Scientist: A phenylalanine on a strand of the septation regulator SpoVG, from Eubacteriales, offers its ring to our 80-residue minibinder.

The target sequence is MTITDIKIRKLIDEGKVRAVVSVTFDDSLVCHDIRVIAGEQREFIATPSRRTSDGTFIDIVHPINSAFRTFLEESVLKAYHEELDRRSQQQAPGE

The starting binder is GNITININLNKNDPFMKIYMLAPKSVSEKEARKIAEKVAEKIQKKFKGYKLVFEGVVWEEEDEDTKIFFFYFRLERIDNQ

Colleague: All structures and binding effects here come from computation, not measurement. Edits are always to the binder, and the residues they touch are the target's.

Scientist: Take asparagine 6 to glutamine with tyrosine 71 to glutamate. Asn6 touches Thr56 and hydrogen-bonds to Phe57's backbone; Tyr71 lies against Ile37, Phe44 and Ala46. How would you characterise the outcome?

Colleague: Predicted binding is about unchanged, so the starting design stays. Gln6 adds contact with Phe57, while Glu71 keeps only Phe44. A gain and a loss may cancel.

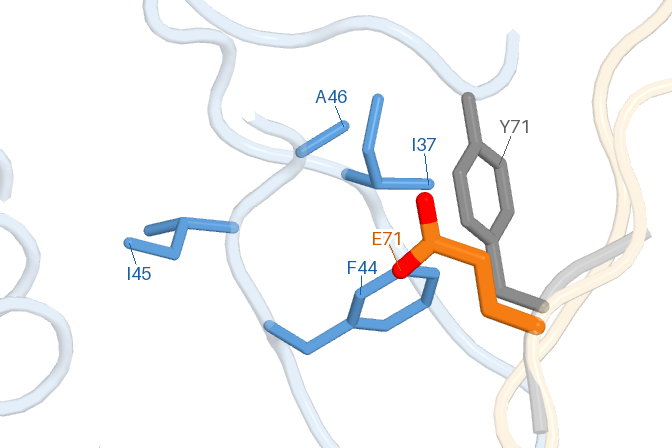
Tyrosine 71 to glutamate near target Ile37, Phe44 and Ala46, with the old side chain gray, the new orange and the target blue. Here and below, any dashes link polar atoms that lie close in one sampled model; the text counts only contacts that most of the models share.

Scientist: Tyr19, on the second strand, touches Phe57 and hydrogen-bonds to Ser49 and Asp59. Would tyrosine 19 to phenylalanine make a stronger or weaker candidate?

Colleague: Neither in the model, so it is set aside. The ring still meets Ser49 and Phe57. The hydroxyl seems dispensable, perhaps because binder Lys17 now bonds to Ser49.

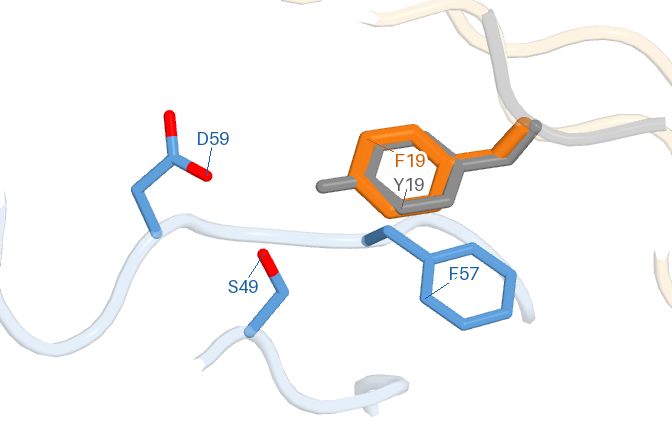
Tyrosine 19 to phenylalanine, with target Ser49, Phe57 and Asp59.

Scientist: Does asparagine 6 to glutamine do anything when paired with phenylalanine 69 to histidine? Binder Phe69 rests against Phe57.

Colleague: Yes, the pair strengthens predicted binding and becomes the best design so far. Gln6 again reaches Phe57, while His69 only grazes Ser49. The glutamine brought no net gain with its earlier partner, so neither edit earns sole credit.

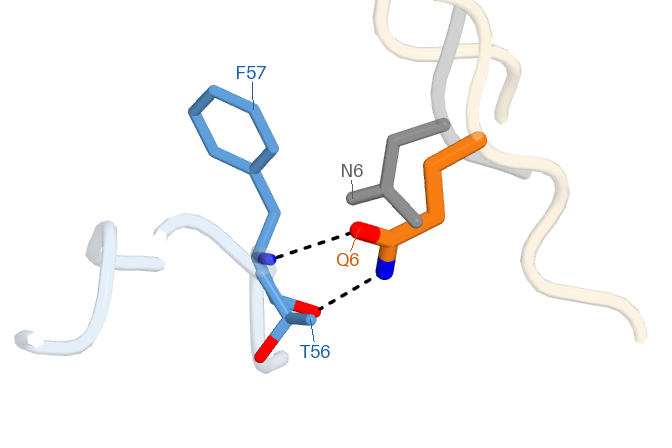
Asparagine 6 to glutamine, with target Thr56 and Phe57.

Scientist: Loop residue Asn12 now just brushes Ile64, Asn65 and Ser66. Compare asparagine 12 to glycine with the best design so far: which binds more tightly?

Colleague: The variant, by prediction, and it carries forward. Gly12 forms backbone hydrogen bonds with Asn65 and Ser66, and binder Asn8 and Asn10 regain bonds to Phe57 and Asp59, respectively. Glycine's flexibility probably lets the loop settle closer.

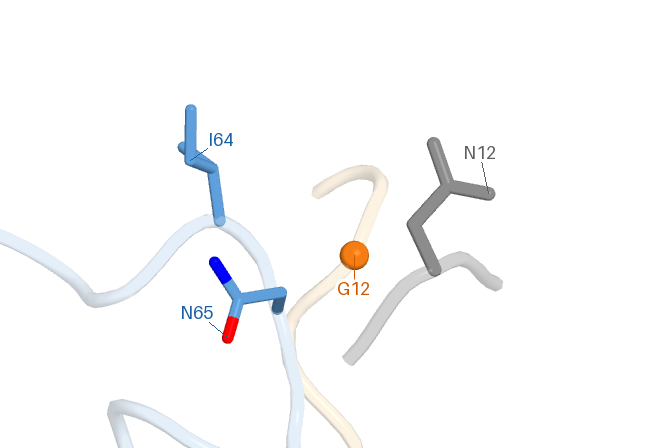
Asparagine 12 to glycine, with target Ile64 and Asn65.

Scientist: Pro14 touches Ser66 and Arg69, and helical Arg32 pairs with Glu40. What do you predict for proline 14 to threonine with arginine 32 to lysine?

Colleague: Complex formation should be essentially unaffected, and neither edit is kept. Thr14 retains only Ser66, while Lys32 preserves the salt bridge, suggesting either positive side chain serves.

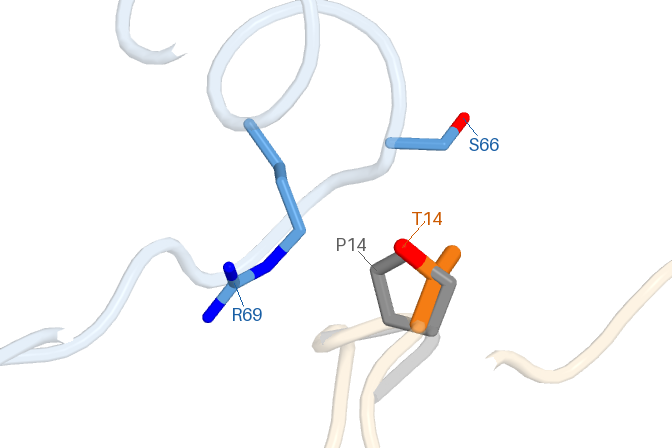
Proline 14 to threonine, with target Ser66 and Arg69.

Scientist: Asn8 bonds to Phe57's backbone and Asp59; Glu61 pairs with Arg51. How does binding fare with asparagine 8 to serine and glutamate 61 to arginine?

Colleague: About the same in the model, so nothing carries forward. Ser8 keeps only the Asp59 bond, and Arg61 sits near the like-charged Arg51. That salt bridge apparently contributes little.

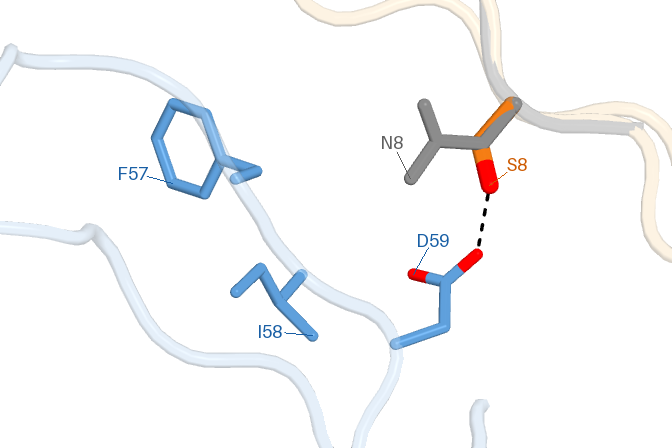
Asparagine 8 to serine, with target Phe57, Ile58 and Asp59.

Scientist: Consider phenylalanine 15 to valine, lysine 17 to arginine, tyrosine 19 to valine and glutamate 61 to leucine. Phe15 touches Phe44 and Arg69, Lys17 bonds to Ser49, Tyr19 meets Ser49, Phe57 and Asp59, and Glu61 pairs with Arg51. Stronger or weaker?

Colleague: Stronger, the prediction says, making this the best design so far. Arg17 both bonds to Ser49 and forms a salt bridge with Asp59, a reach its broad charged tip may allow. Val15 keeps Arg69, Val19 keeps Phe57, Leu61 leans on Arg51, and binder His69 now meets Phe57. The edits share the credit.

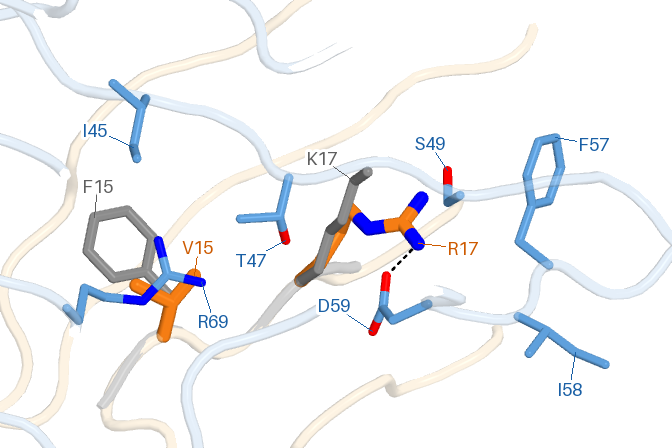
Lysine 17 to arginine and phenylalanine 15 to valine, with target Ser49, Phe57, Asp59 and Arg69.

Scientist: Glu54, on the third strand, pairs with Arg42, touches Phe44 and bonds backbone to backbone with Glu40. Tyr71 contacts Phe44 and Ala46. Do glutamate 54 to serine and tyrosine 71 to phenylalanine affect binding?

Colleague: Yes, they greatly weaken it in the model and are dropped. Phe71 keeps its contacts and adds Ile37, while Ser54 loses the salt bridge. That loss is the likelier cause, though it isn't isolated.

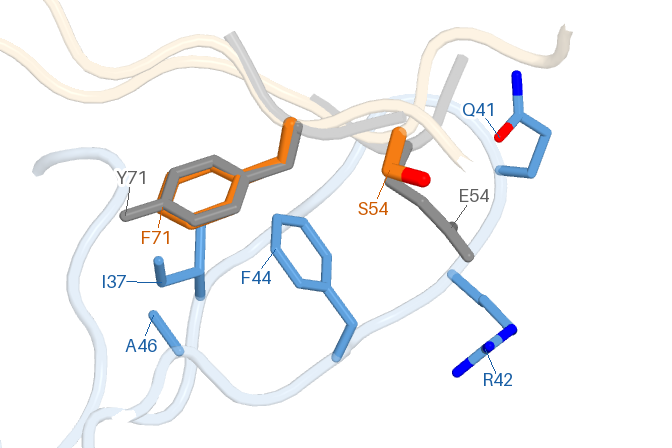
Glutamate 54 to serine and tyrosine 71 to phenylalanine, with target Ile37, Arg42, Phe44 and Ala46.

Scientist: Now asparagine 10 to histidine, valine 57 to glutamate, isoleucine 67 to glycine and histidine 69 to isoleucine. Asn10 meets Asp59 and His62, Val57 touches Val17 and Ile37, and Ile67 and His69 contact Phe57. Which design binds more tightly?

Colleague: The best design so far, by a wide predicted margin. His10 keeps its partners, and Glu57 trades Val17 for a salt bridge with Arg35. Gly67 has no stable contact and Ile69 hardly reaches Phe57. Uncovering hydrophobic surface plausibly costs more than the new charge pair returns.

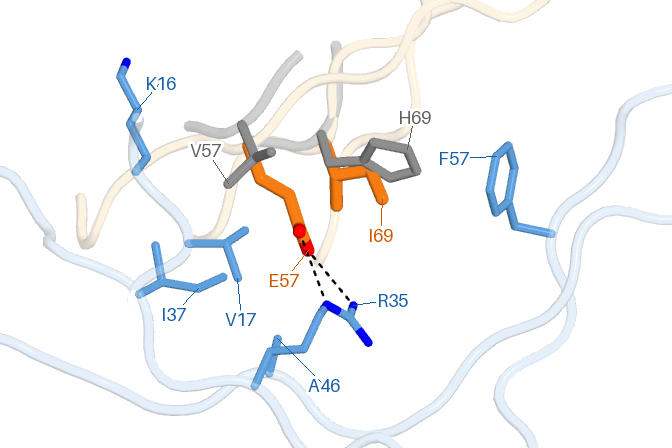
Valine 57 to glutamate and histidine 69 to isoleucine, with target Val17, Arg35, Ile37 and Phe57.

Scientist: What is your prediction for glutamate 54 to aspartate with valine 56 to threonine? Glu54 engages Glu40, Arg42 and Phe44; Val56 grazes Lys16.

Colleague: Complex formation is predicted to be disfavoured, so both are discarded. Asp54 keeps its partners, salt bridge included, and Thr56 still grazes Lys16. The contacts don't explain the decline.

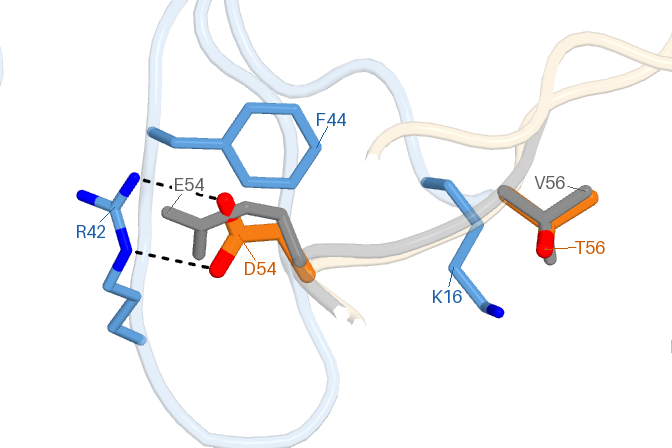
Glutamate 54 to aspartate and valine 56 to threonine, with target Lys16, Arg42 and Phe44.

Scientist: Loop residue Asp13 touches Pro63 and forms a salt bridge with Arg69. Characterise aspartate 13 to glutamate.

Colleague: Predicted binding is severely impaired, and aspartate stays. Glu13 keeps the salt bridge but leaves Pro63, and binder Gly12 loses its bond to Asn65. Charge alone isn't enough; the longer side chain probably displaces the loop.

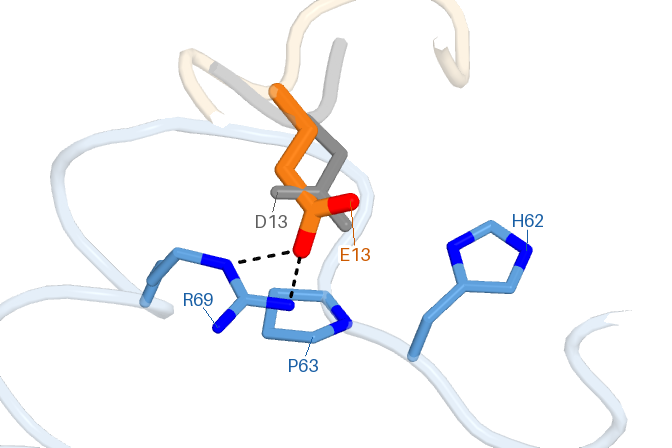
Aspartate 13 to glutamate, with target His62, Pro63 and Arg69.

Scientist: Arg17 holds Ser49 and Asp59, and Ile67 touches Phe57. Would arginine 17 to glutamate with isoleucine 67 to lysine be stronger or weaker?

Colleague: Weaker, as modelled, so it isn't adopted. Lys67 still touches Phe57, but Glu17 loses Ser49 and puts negative charge beside Asp59. Repulsion is a likely contributor, and binder Asn8 also lets go of Asp59.

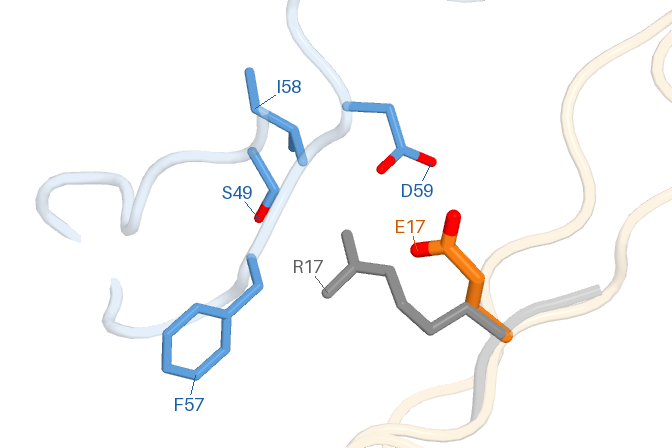
Arginine 17 to glutamate, with target Ser49, Phe57 and Asp59.

Scientist: Take aspartate 13 to isoleucine, leucine 21 to glutamate, glutamate 28 to asparagine and phenylalanine 53 to methionine. Asp13 pairs with Arg69, Leu21 brushes Arg51, Glu28 pairs with Lys16, and Phe53 lies against Glu40. Any effect?

Colleague: Yes, a large predicted weakening, so none is kept. Ile13 touches Pro63, Ile64, Asn65 and Arg69 but cannot form a salt bridge. Asn28 loses Lys16, and Met53 scarcely meets Glu40. Glu21's new bridge to Arg51 apparently cannot compensate.

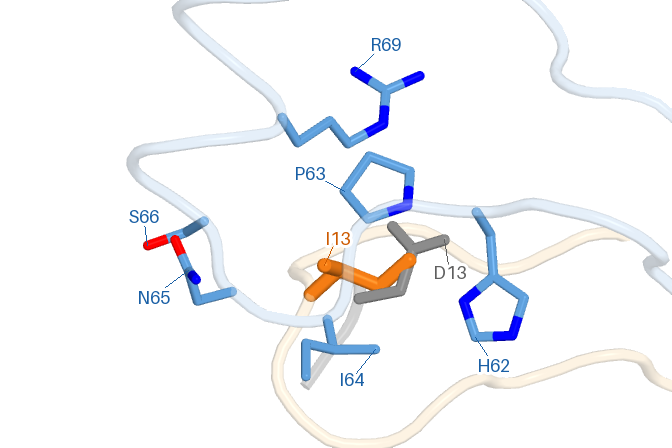
Aspartate 13 to isoleucine, with target Pro63, Ile64, Asn65 and Arg69.

Scientist: Asp13 and Glu54 pair with Arg69 and Arg42, respectively. Which binds more tightly, the best design so far or aspartate 13 to serine with glutamate 54 to phenylalanine?

Colleague: The former is predicted to be far tighter and stays. Ser13 only skims Pro63 and Ile64, while Phe54 keeps Glu40 and Phe44. Both arginines lose these acidic partners, the probable cause.

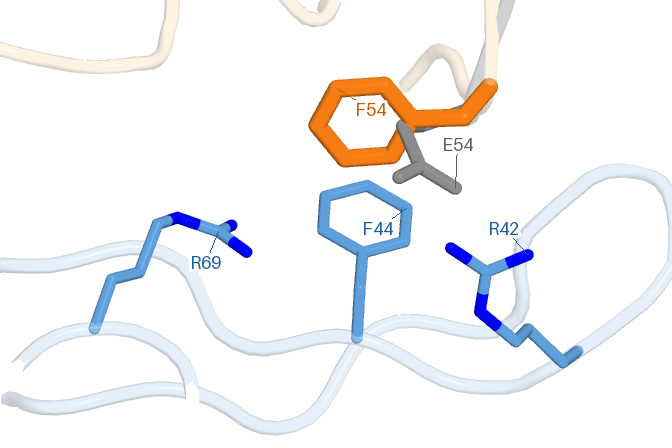
Glutamate 54 to phenylalanine, with target Arg42, Phe44 and Arg69.

Scientist: Predict asparagine 10 to histidine, aspartate 13 to serine, valine 19 to isoleucine and glutamate 54 to leucine. Asn10 meets Asp59 and His62, Val19 touches Phe57, and the acids pair with those arginines.

Colleague: Complex formation is expected to be strongly disfavoured, and the variant is dropped. His10 and Ile19 keep their partners, and Leu54 still touches Phe44. The same salt bridges disappear, along with binder Gly12's bond to Asn65, which may explain it.

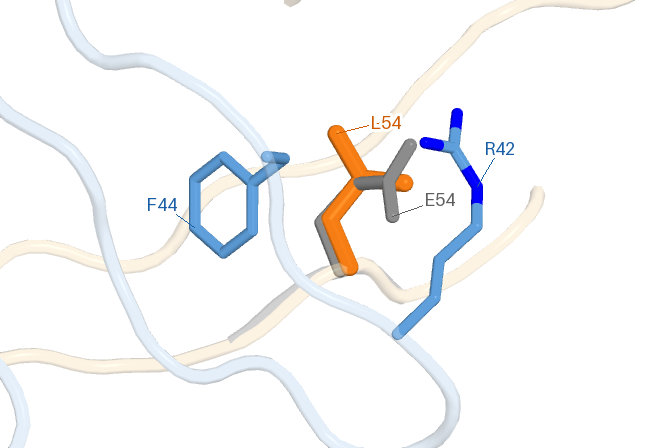
Glutamate 54 to leucine, with target Arg42 and Phe44.

Scientist: Asn8 bonds to Phe57 and Asp59; Asp13 meets Pro63 and Arg69. What is the outcome of asparagine 8 to tyrosine with aspartate 13 to leucine?

Colleague: Much poorer predicted binding, so neither survives. Tyr8 lies along Phe57, Ile58 and Asp59 without the hydrogen bonds. Leu13 touches Asn65 and Arg69 without the salt bridge, and binder Gly12 releases Asn65. Bulk seems a poor substitute for these polar links.

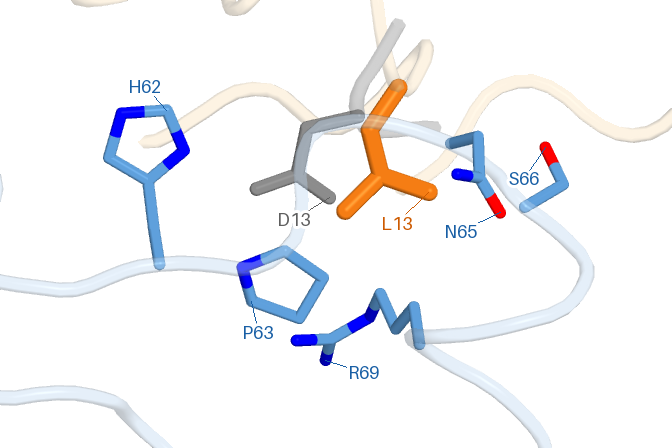
Aspartate 13 to leucine, with target Pro63, Asn65 and Arg69.

Scientist: Val15 touches Arg69, and Arg17 holds Ser49 and Asp59. Is valine 15 to threonine with arginine 17 to lysine stronger or weaker?

Colleague: Weaker, by prediction, and it is set aside. Thr15 hardly reaches Arg69, and Lys17 keeps Asp59 but loses Ser49. Either loss could be responsible.

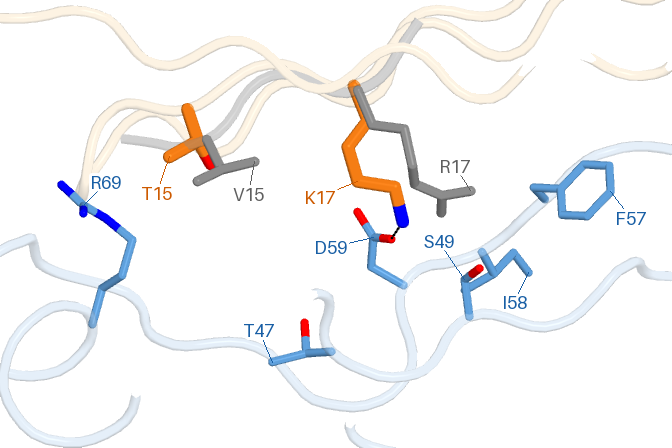
Arginine 17 to lysine and valine 15 to threonine, with target Ser49, Asp59 and Arg69.

Scientist: Which design is best overall?

Colleague: The one carrying Gln6, Gly12, Val15, Arg17, Val19, Leu61 and His69. It has a confidently modelled interface and is predicted to bind far better than the start.

Its sequence is GNITIQINLNKGDPVMRIVMLAPKSVSEKEARKIAEKVAEKIQKKFKGYKLVFEGVVWEELDEDTKIFHFYFRLERIDNQ

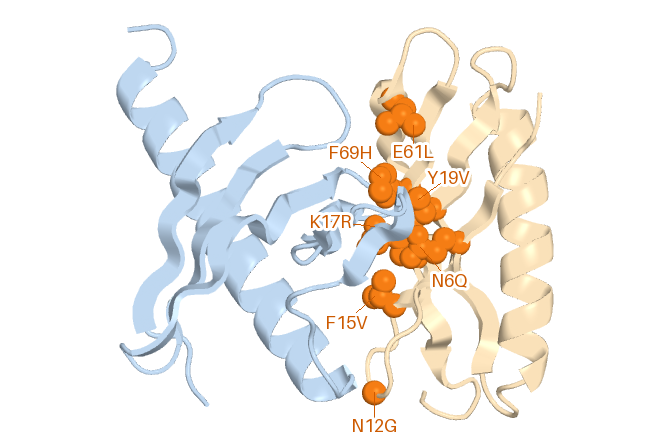
The final complex, with the target pale blue, the binder pale orange and changed side chains as orange spheres.

Scientist: So what does this target want?

Colleague: The predictions favour glycine at binder position 12, for backbone bonding to Asn65, and aspartate at 13, facing Arg69. Even glutamate fares badly there. They also favour Glu54 opposite Arg42, Arg17 spanning Ser49 and Asp59, and a small hydrogen-bonding side chain at 8. Target Phe57 suits cover from Gln6, Val19, Ile67 and His69, while target Val17 and Ile37 suit a nonpolar partner at 57. These preferences are less certain, since they come from combined edits. Binder positions 14, 32 and 61 look more tolerant. Avoid replacing the acids at 13 and 54, placing negative charge beside Asp59, or uncovering Phe57.